Side-chain swaps in a minibinder against a Sulfobacillus transposase

The target is a transposase IS3/IS911 family protein from Sulfobacillus.

Target sequence: MIPMSQTYAPEFKQQVVREVRETGNAALVARQHQLNPSMVRRWVREALTAEYPDPQALSLAEENVRLKRLLAERDLQIAMLQDFLRKKGMRW

Starting binder: MTEKEALELLRSELKERKEIADRVKRRAKDPKKKKLADEIEEELDSLISRLESLMSSSGPSPSDRDKEIKELIRRLQSAHDQLVSIVFRM

Computed backbone of the complex, before any changes:
Amino acid sequence: MIPMSQTYAPEFKQQVVREVRETGNAALVARQHQLNPSMVRRWVREALTAEYPDPQALSLAEENVRLKRLLAERDLQIAMLQDFLRKKGMRW
Amino acid sequence: MTEKEALELLRSELKERKEIADRVKRRAKDPKKKKLADEIEEELDSLISRLESLMSSSGPSPSDRDKEIKELIRRLQSAHDQLVSIVFRM
């Protein structure tokens, strides 16, 4: 196997993976740690594959991460709608 | 953002959550989560219908329109929070 150009401590990779699994947002987590987003997504895939050797369980785990990402991406849109209400003088 | 733009965004966001609710409903193994996702999808369908009615030219007074828009956004936020609870609690 050809190694990456930079090696990271296993504990750090585990922390990054946990953050992505909790938030669903690999791009944000990568930016916060100044890491390549593609590398972070690969770490998450590797961790899930190791944790879920059964293909059906792996598929569900991957779907859950995707669903979290979709929901997290929509927080901004709801905030924009709430701001629209504030600008009209309407309170929550 | 104009009201037209806000209503178009609201429609898009309602439809996105409906798709997410459908995916949760079809993929969840827990019958309780399936039932909740189905109920959320039904709620979102109702909200989409109310929004489409509001966007027609025979709408209520400006004050009643503003109240309806606020209620639709509030219920979108509630549906969003329920989906987050289901998905993030695995």

All structures and binding changes here are computed predictions, not measurements.

What is the predicted binding outcome of Q77K? No meaningful shift, so the starting binder remains the parent, the best design so far. In the binder's third helix, Q77 hydrogen-bonds to target Q82. Lysine gives up that bond and lies against target I78 and W92, where its long aliphatic stem may make up the difference.

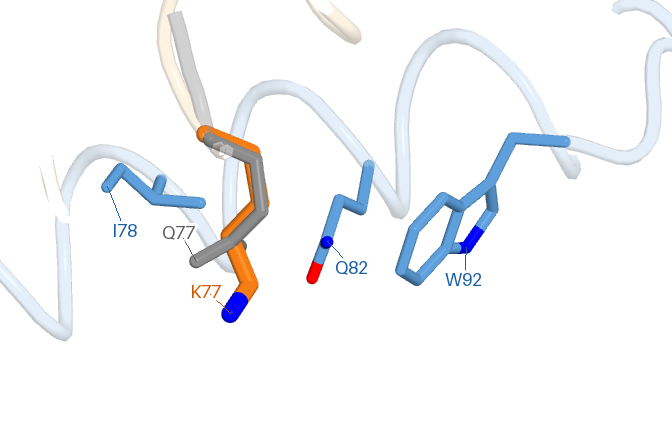
Q77K with target I78, Q82 and W92, showing the old side chain in gray, the new one in orange and target residues in blue. Only one of the repeated predictions is pictured each time, with dashes for its possible hydrogen bonds; some don't hold up in repeat predictions, and the text doesn't count them.

Before R74K goes on the order sheet, is it expected to hurt binding? No, it is essentially neutral, and the parent stays. Arginine and lysine, both long and positive, each rest against target W92 from the third helix. Binder K70 loses contact with target W92, and binder F88 with target T23, at no evident cost.

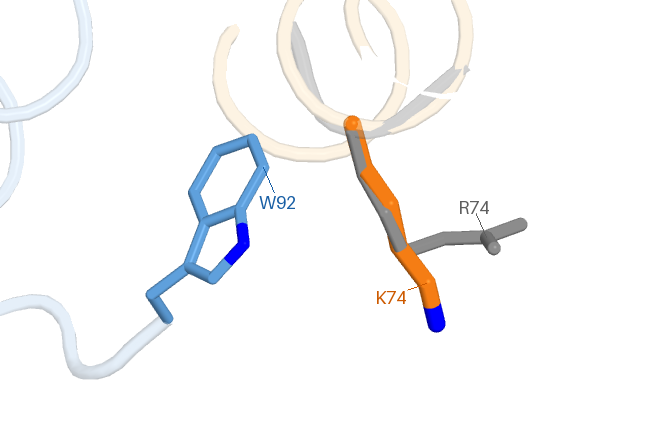
R74K beside target W92.

With E3A+L9I, would the modelled binder hold the target more firmly? No, far less firmly, and the candidate is dropped. In the parent's first helix, E3 touches target F84 and forms a salt bridge with target K88, while L9 sits against target Q77, M80 and L81. The candidate cannot be placed reliably, so its contacts are unknown. Either the lost charge or isoleucine's different branching could be responsible.

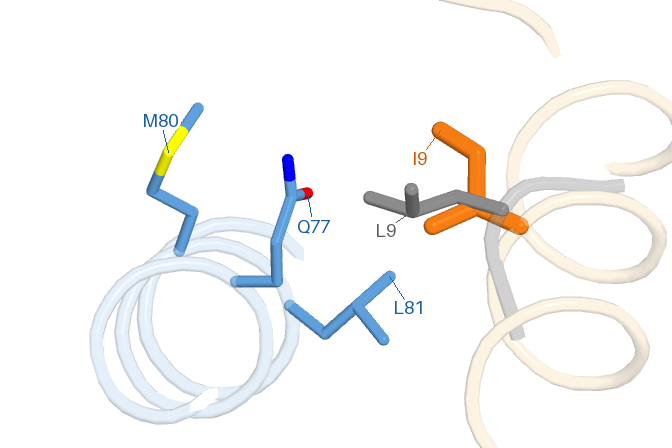
L9I with target Q77, M80 and L81.

What, in short, does E3I+I73L do to predicted binding? It greatly reduces it, so neither swap is kept. Binder I3 cannot form the salt bridge and only grazes target F84, L85 and M90. In the third helix, L73 retains target L81 and L85 and adds Q82. Binder H80 gains packing against target D75, but binder M1 and L9 lose target M80, and L9 also loses target Q77. The first helix may be loosening, though neither swap can be singled out.

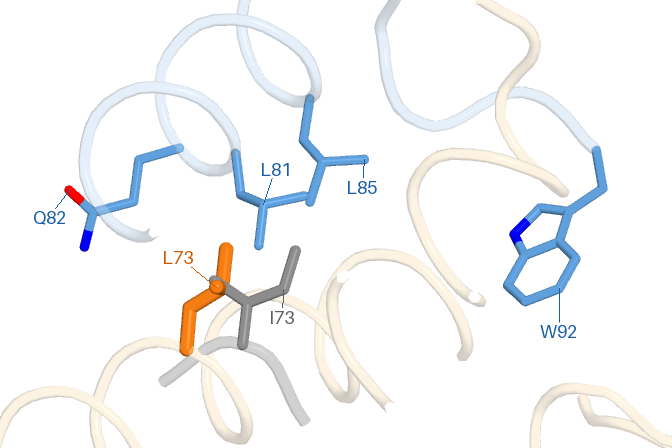
I73L with target L81, Q82, L85 and W92.

How does binding come out for E13N+D66Q? A large reduction is predicted, and the parent stands. The pair removes salt bridges from first-helix E13 to target R74 and from third-helix D66 to target K88. Neutral amides cannot replace that charge attraction, which may matter, but the candidate yields no dependable bound structure to check.

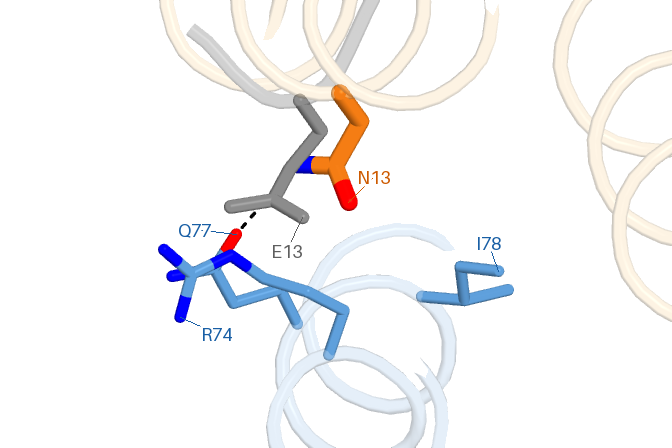
E13N with target R74, Q77 and I78.

Would ordering R74V mean giving up binding? No, the prediction is about level, and the parent is retained. Valine touches target W92 as arginine does, suggesting that this binder position needs neither length nor positive charge.

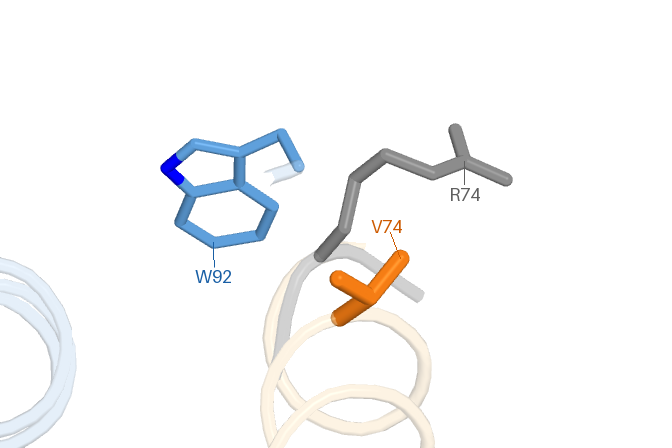
R74V beside target W92.

Would K70E give the binder a firmer predicted hold? No, about as firm as before, so it is not adopted. Third-helix K70 lies against target L85 and W92 and hydrogen-bonds to the backbone of target R91. Glutamate keeps L85 and trades the others for target M90, so the backbone bond appears dispensable.

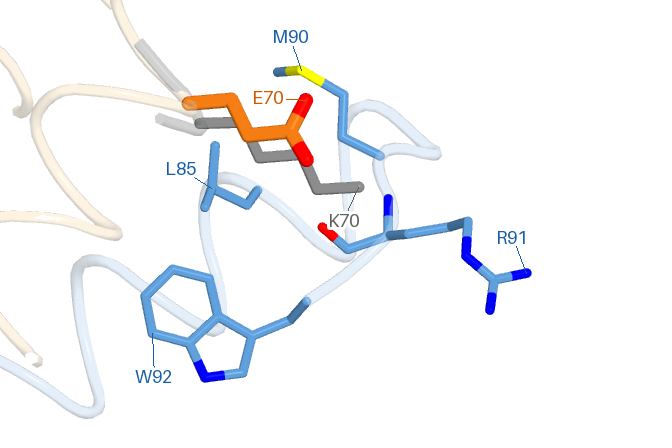
K70E with target L85, M90, R91 and W92.

What is the consequence of L76Q? Sharply reduced predicted binding, and the swap is discarded. Third-helix L76 packs against target I78, whereas glutamine only brushes target I78 and Q82. Binder M1 and F88 also lose target M80 and T23, respectively. A polar amide is probably a poor substitute for leucine against this hydrophobic surface.

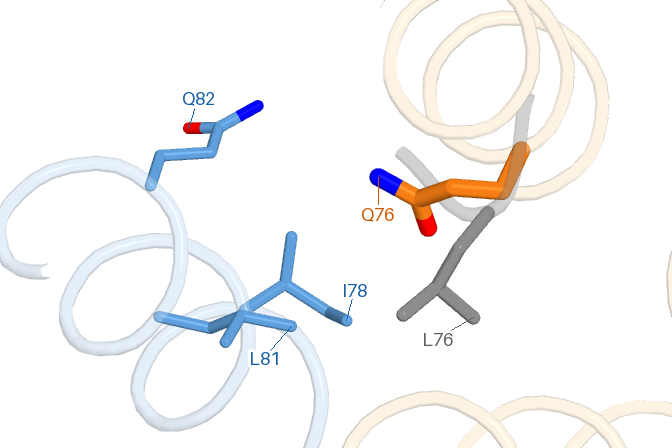
L76Q with target I78, L81 and Q82.

What is the computed outcome of R27A? An improvement, and this candidate becomes the parent. First-helix R27 hydrogen-bonds to target S59 and leans on target E63, while alanine hardly reaches target L60, E63 and L67. Farther along the interface, binder Q77 gains contact with target I78. Shedding a bulky, flexible side chain may let the helices settle, but the contacts alone do not explain the gain.

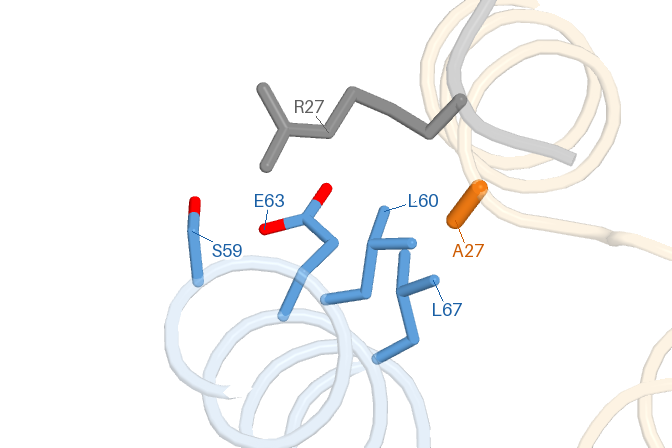
R27A with target S59, L60, E63 and L67.

Before Q77R+H80Y is ordered, does it look harmful? Yes, predicted binding suffers, and the pair is left behind. Binder R77 keeps target I78 but loses the hydrogen bond to target Q82. Also in the third helix, Y80 still touches target L71, D75 and I78, but exchanges histidine's hydrogen bond to D75 for one to the L71 backbone. The lost polar pairings or the extra bulk could account for the decline.

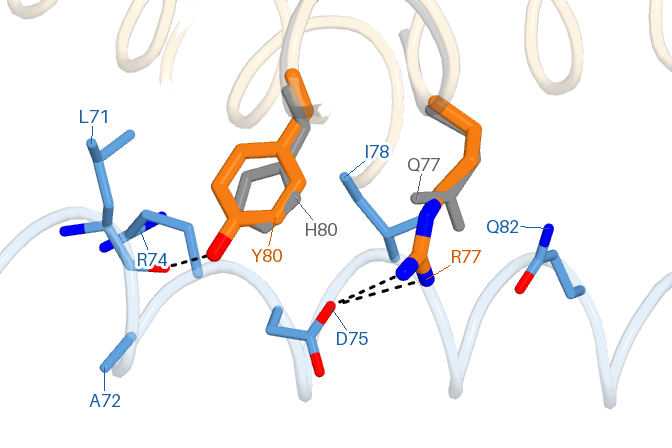
Q77R+H80Y with target L71, D75, I78 and Q82.

If the binder carried R17M+H80N, would it hold on more firmly? Yes, in the prediction, and both swaps enter the parent. First-helix R17 contacts target R74 and I78 and bonds to the R74 backbone, but brings like charges together. Methionine packs against target R74 without that repulsion, and binder E13 and I20 gain packing there too. Binder N80 keeps the bond to target D75 and contact with I78 while releasing L71. Charge relief is a plausible cause, although neither swap is tested alone.

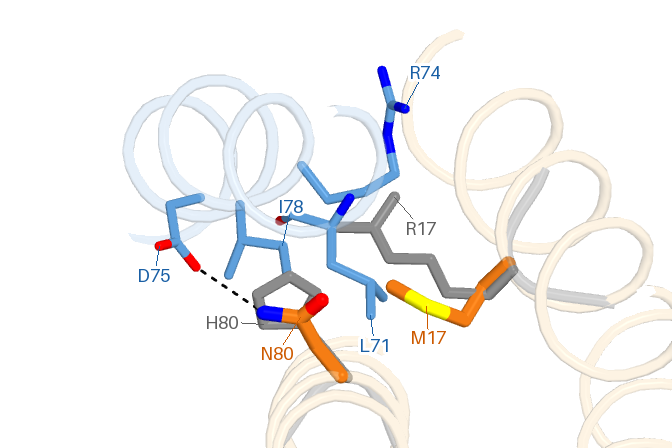
R17M+H80N with target L71, R74, D75 and I78.

How is the effect of R26I best summed up? Essentially unaltered predicted binding, with no change of parent. Neither side chain at this first-helix position makes lasting contact with the target, which likely explains the indifference.

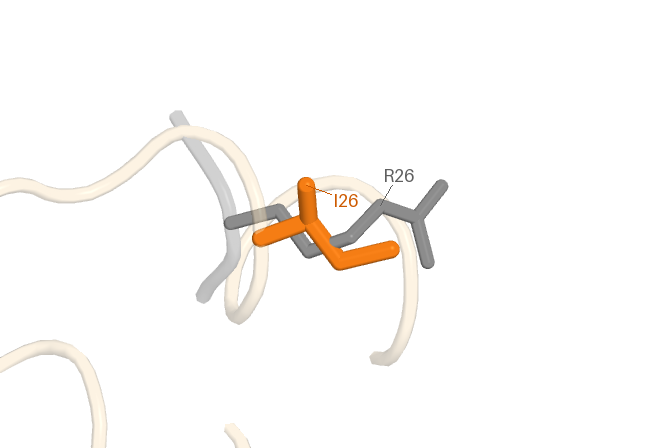
R26I, with no target residue near enough to draw.

What happens to modelled binding with E13H+I20V? It falls steeply, and the candidate is set aside. Binder H13 loses the salt bridge to target R74, instead bonding to target Q77 and touching L81. In the same helix, the shorter V20 keeps target L70 and L71 but no longer reaches R74. Binder E3, L9 and Q77 also lose their links to target F84, M80 and Q82, respectively, suggesting a disturbance that spreads along the interface.

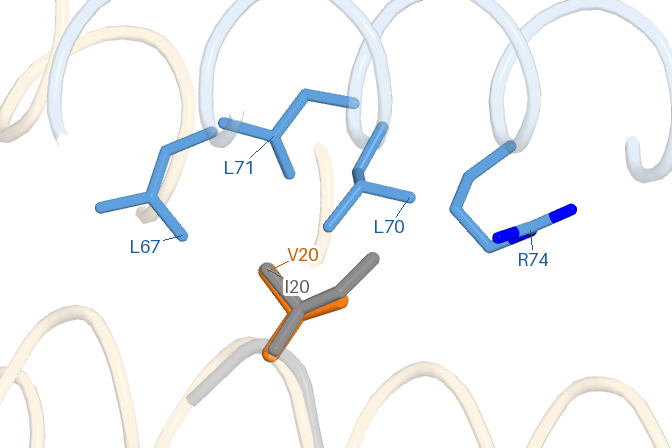
I20V with target L67, L70, L71 and R74.

Is there a binding penalty to expect from ordering M1L? No, it is roughly neutral, and the parent keeps methionine. At the binder's N-terminal loop, either hydrophobic side chain rests on target F84.

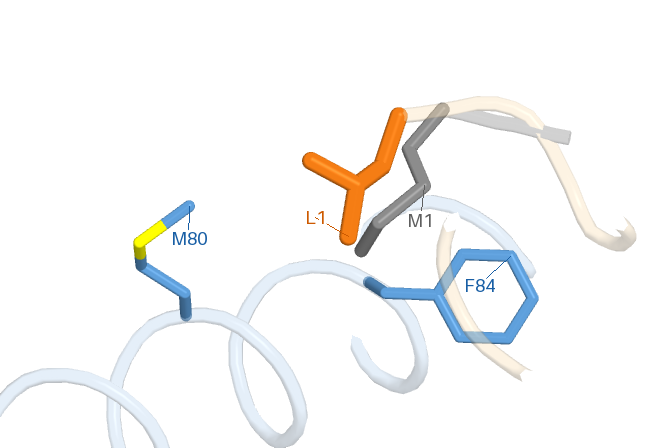
M1L with target M80 and F84.

Would E13T+F88K tighten the predicted grip? Yes, and the candidate takes over as parent. Binder T13 gives up the salt bridge to target R74 but hydrogen-bonds to target Q77, as binder E16 now does too. In the third helix, F88 lies against target K68, whereas lysine only skims target E22, and binder M90 loses target N64. The new hydrogen bonds may outweigh these losses, though the credit belongs to the pair.

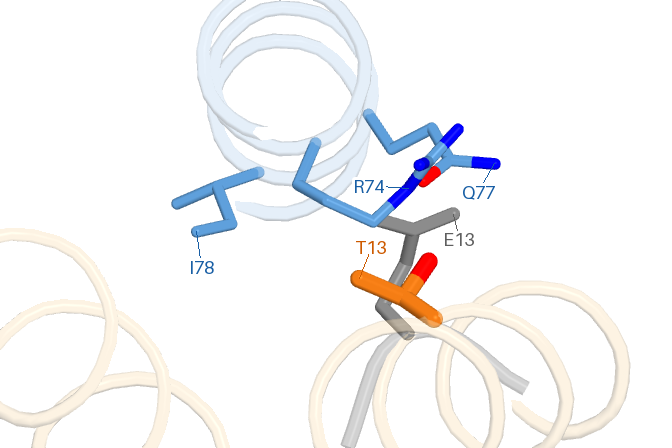
E13T with target R74, Q77 and I78.

What does R23P+L76R amount to? Much weaker predicted binding, and it is not carried forward. The parent's R23 forms a salt bridge with target E63, close to the like-charged target R66, and its L76 meets target I78. No trustworthy complex emerges for the candidate. Proline could disrupt the first helix, and arginine puts charge where polar glutamine already fares badly.

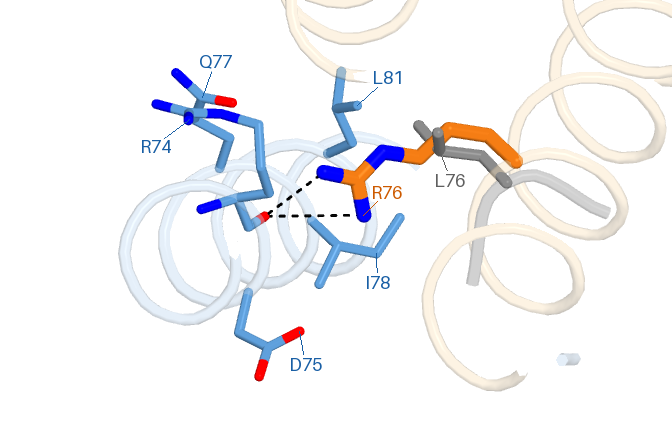
L76R with target R74, D75, Q77, I78 and L81.

What binding outcome is predicted for P62E+V84T? No appreciable shift, so the parent remains. In the binder's third helix, position 62 has no persistent target contact either way. Binder V84 packs against target L71, while the more polar threonine scarcely meets it, suggesting that this contact contributes little.

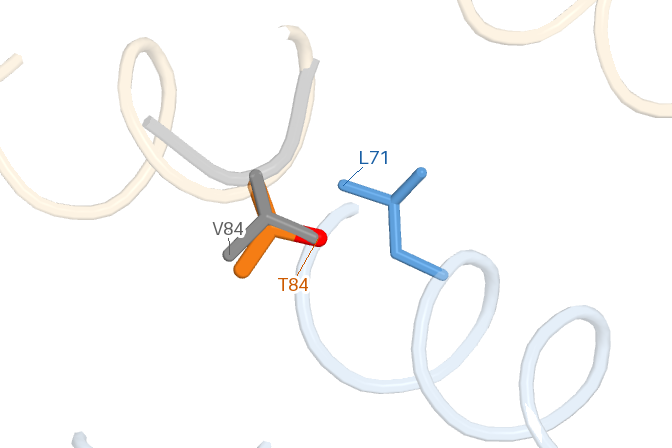
V84T beside target L71.

If I73V+R74K goes on the order, is binding expected to suffer? No, it is about even, and the parent is unchanged. Binder V73 preserves isoleucine's contacts with target L81, L85 and W92, and binder K74 still meets W92. Binder T13 gains target R74, while binder K70 trades target L85 for M90. These conservative swaps seem to preserve the packing that matters.

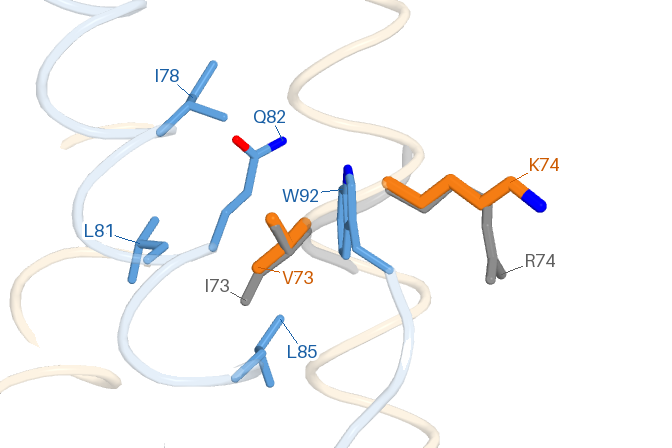
I73V+R74K with target L81, L85 and W92.

Which design is best overall? The one carrying E13T+R17M+R27A+H80N+F88K, which is predicted to bind far better than the starting binder and has a confidently modelled interface.

Final binder: MTEKEALELLRSTLKEMKEIADRVKRAAKDPKKKKLADEIEEELDSLISRLESLMSSSGPSPSDRDKEIKELIRRLQSANDQLVSIVKRM

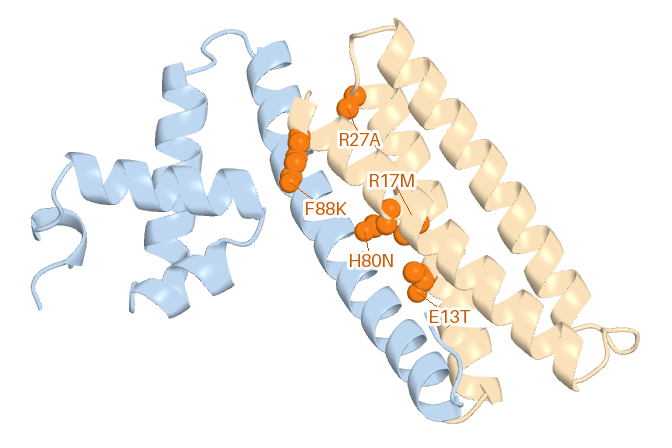
The whole final complex, with the target in pale blue, the binder in pale orange and side chains that differ from the start as orange spheres.

What does this target want from a binder? The predictions favor two helices presenting hydrophobic side chains to the target strip from L67 to W92. Binder L9, L10 and I73 gather around target L81, binder L76 meets target I78, and binder I20, L83 and V87 cover target L71. The clearest single-swap evidence is for keeping position 76 hydrophobic. Alongside this core, the predictions favor a small alanine at binder position 27 and, from paired swaps, uncharged methionine at 17 with asparagine at 80, and threonine at 13 with lysine at 88. In the final model, binder T13 and E16 hydrogen-bond to target Q77, and binder E16, R23 and D66 form salt bridges with target R74, E63 and K88, respectively.

Binder positions 1, 26, 70 and 74 tolerate the swaps tried. The predictions argue against a polar side chain at 76 and, less certainly because the swaps come in pairs, against proline in the first helix, a shorter side chain at 20, added bulk at 77 and 80 together, positive charge beside target R74, and removing the acids at binder positions 3 and 66.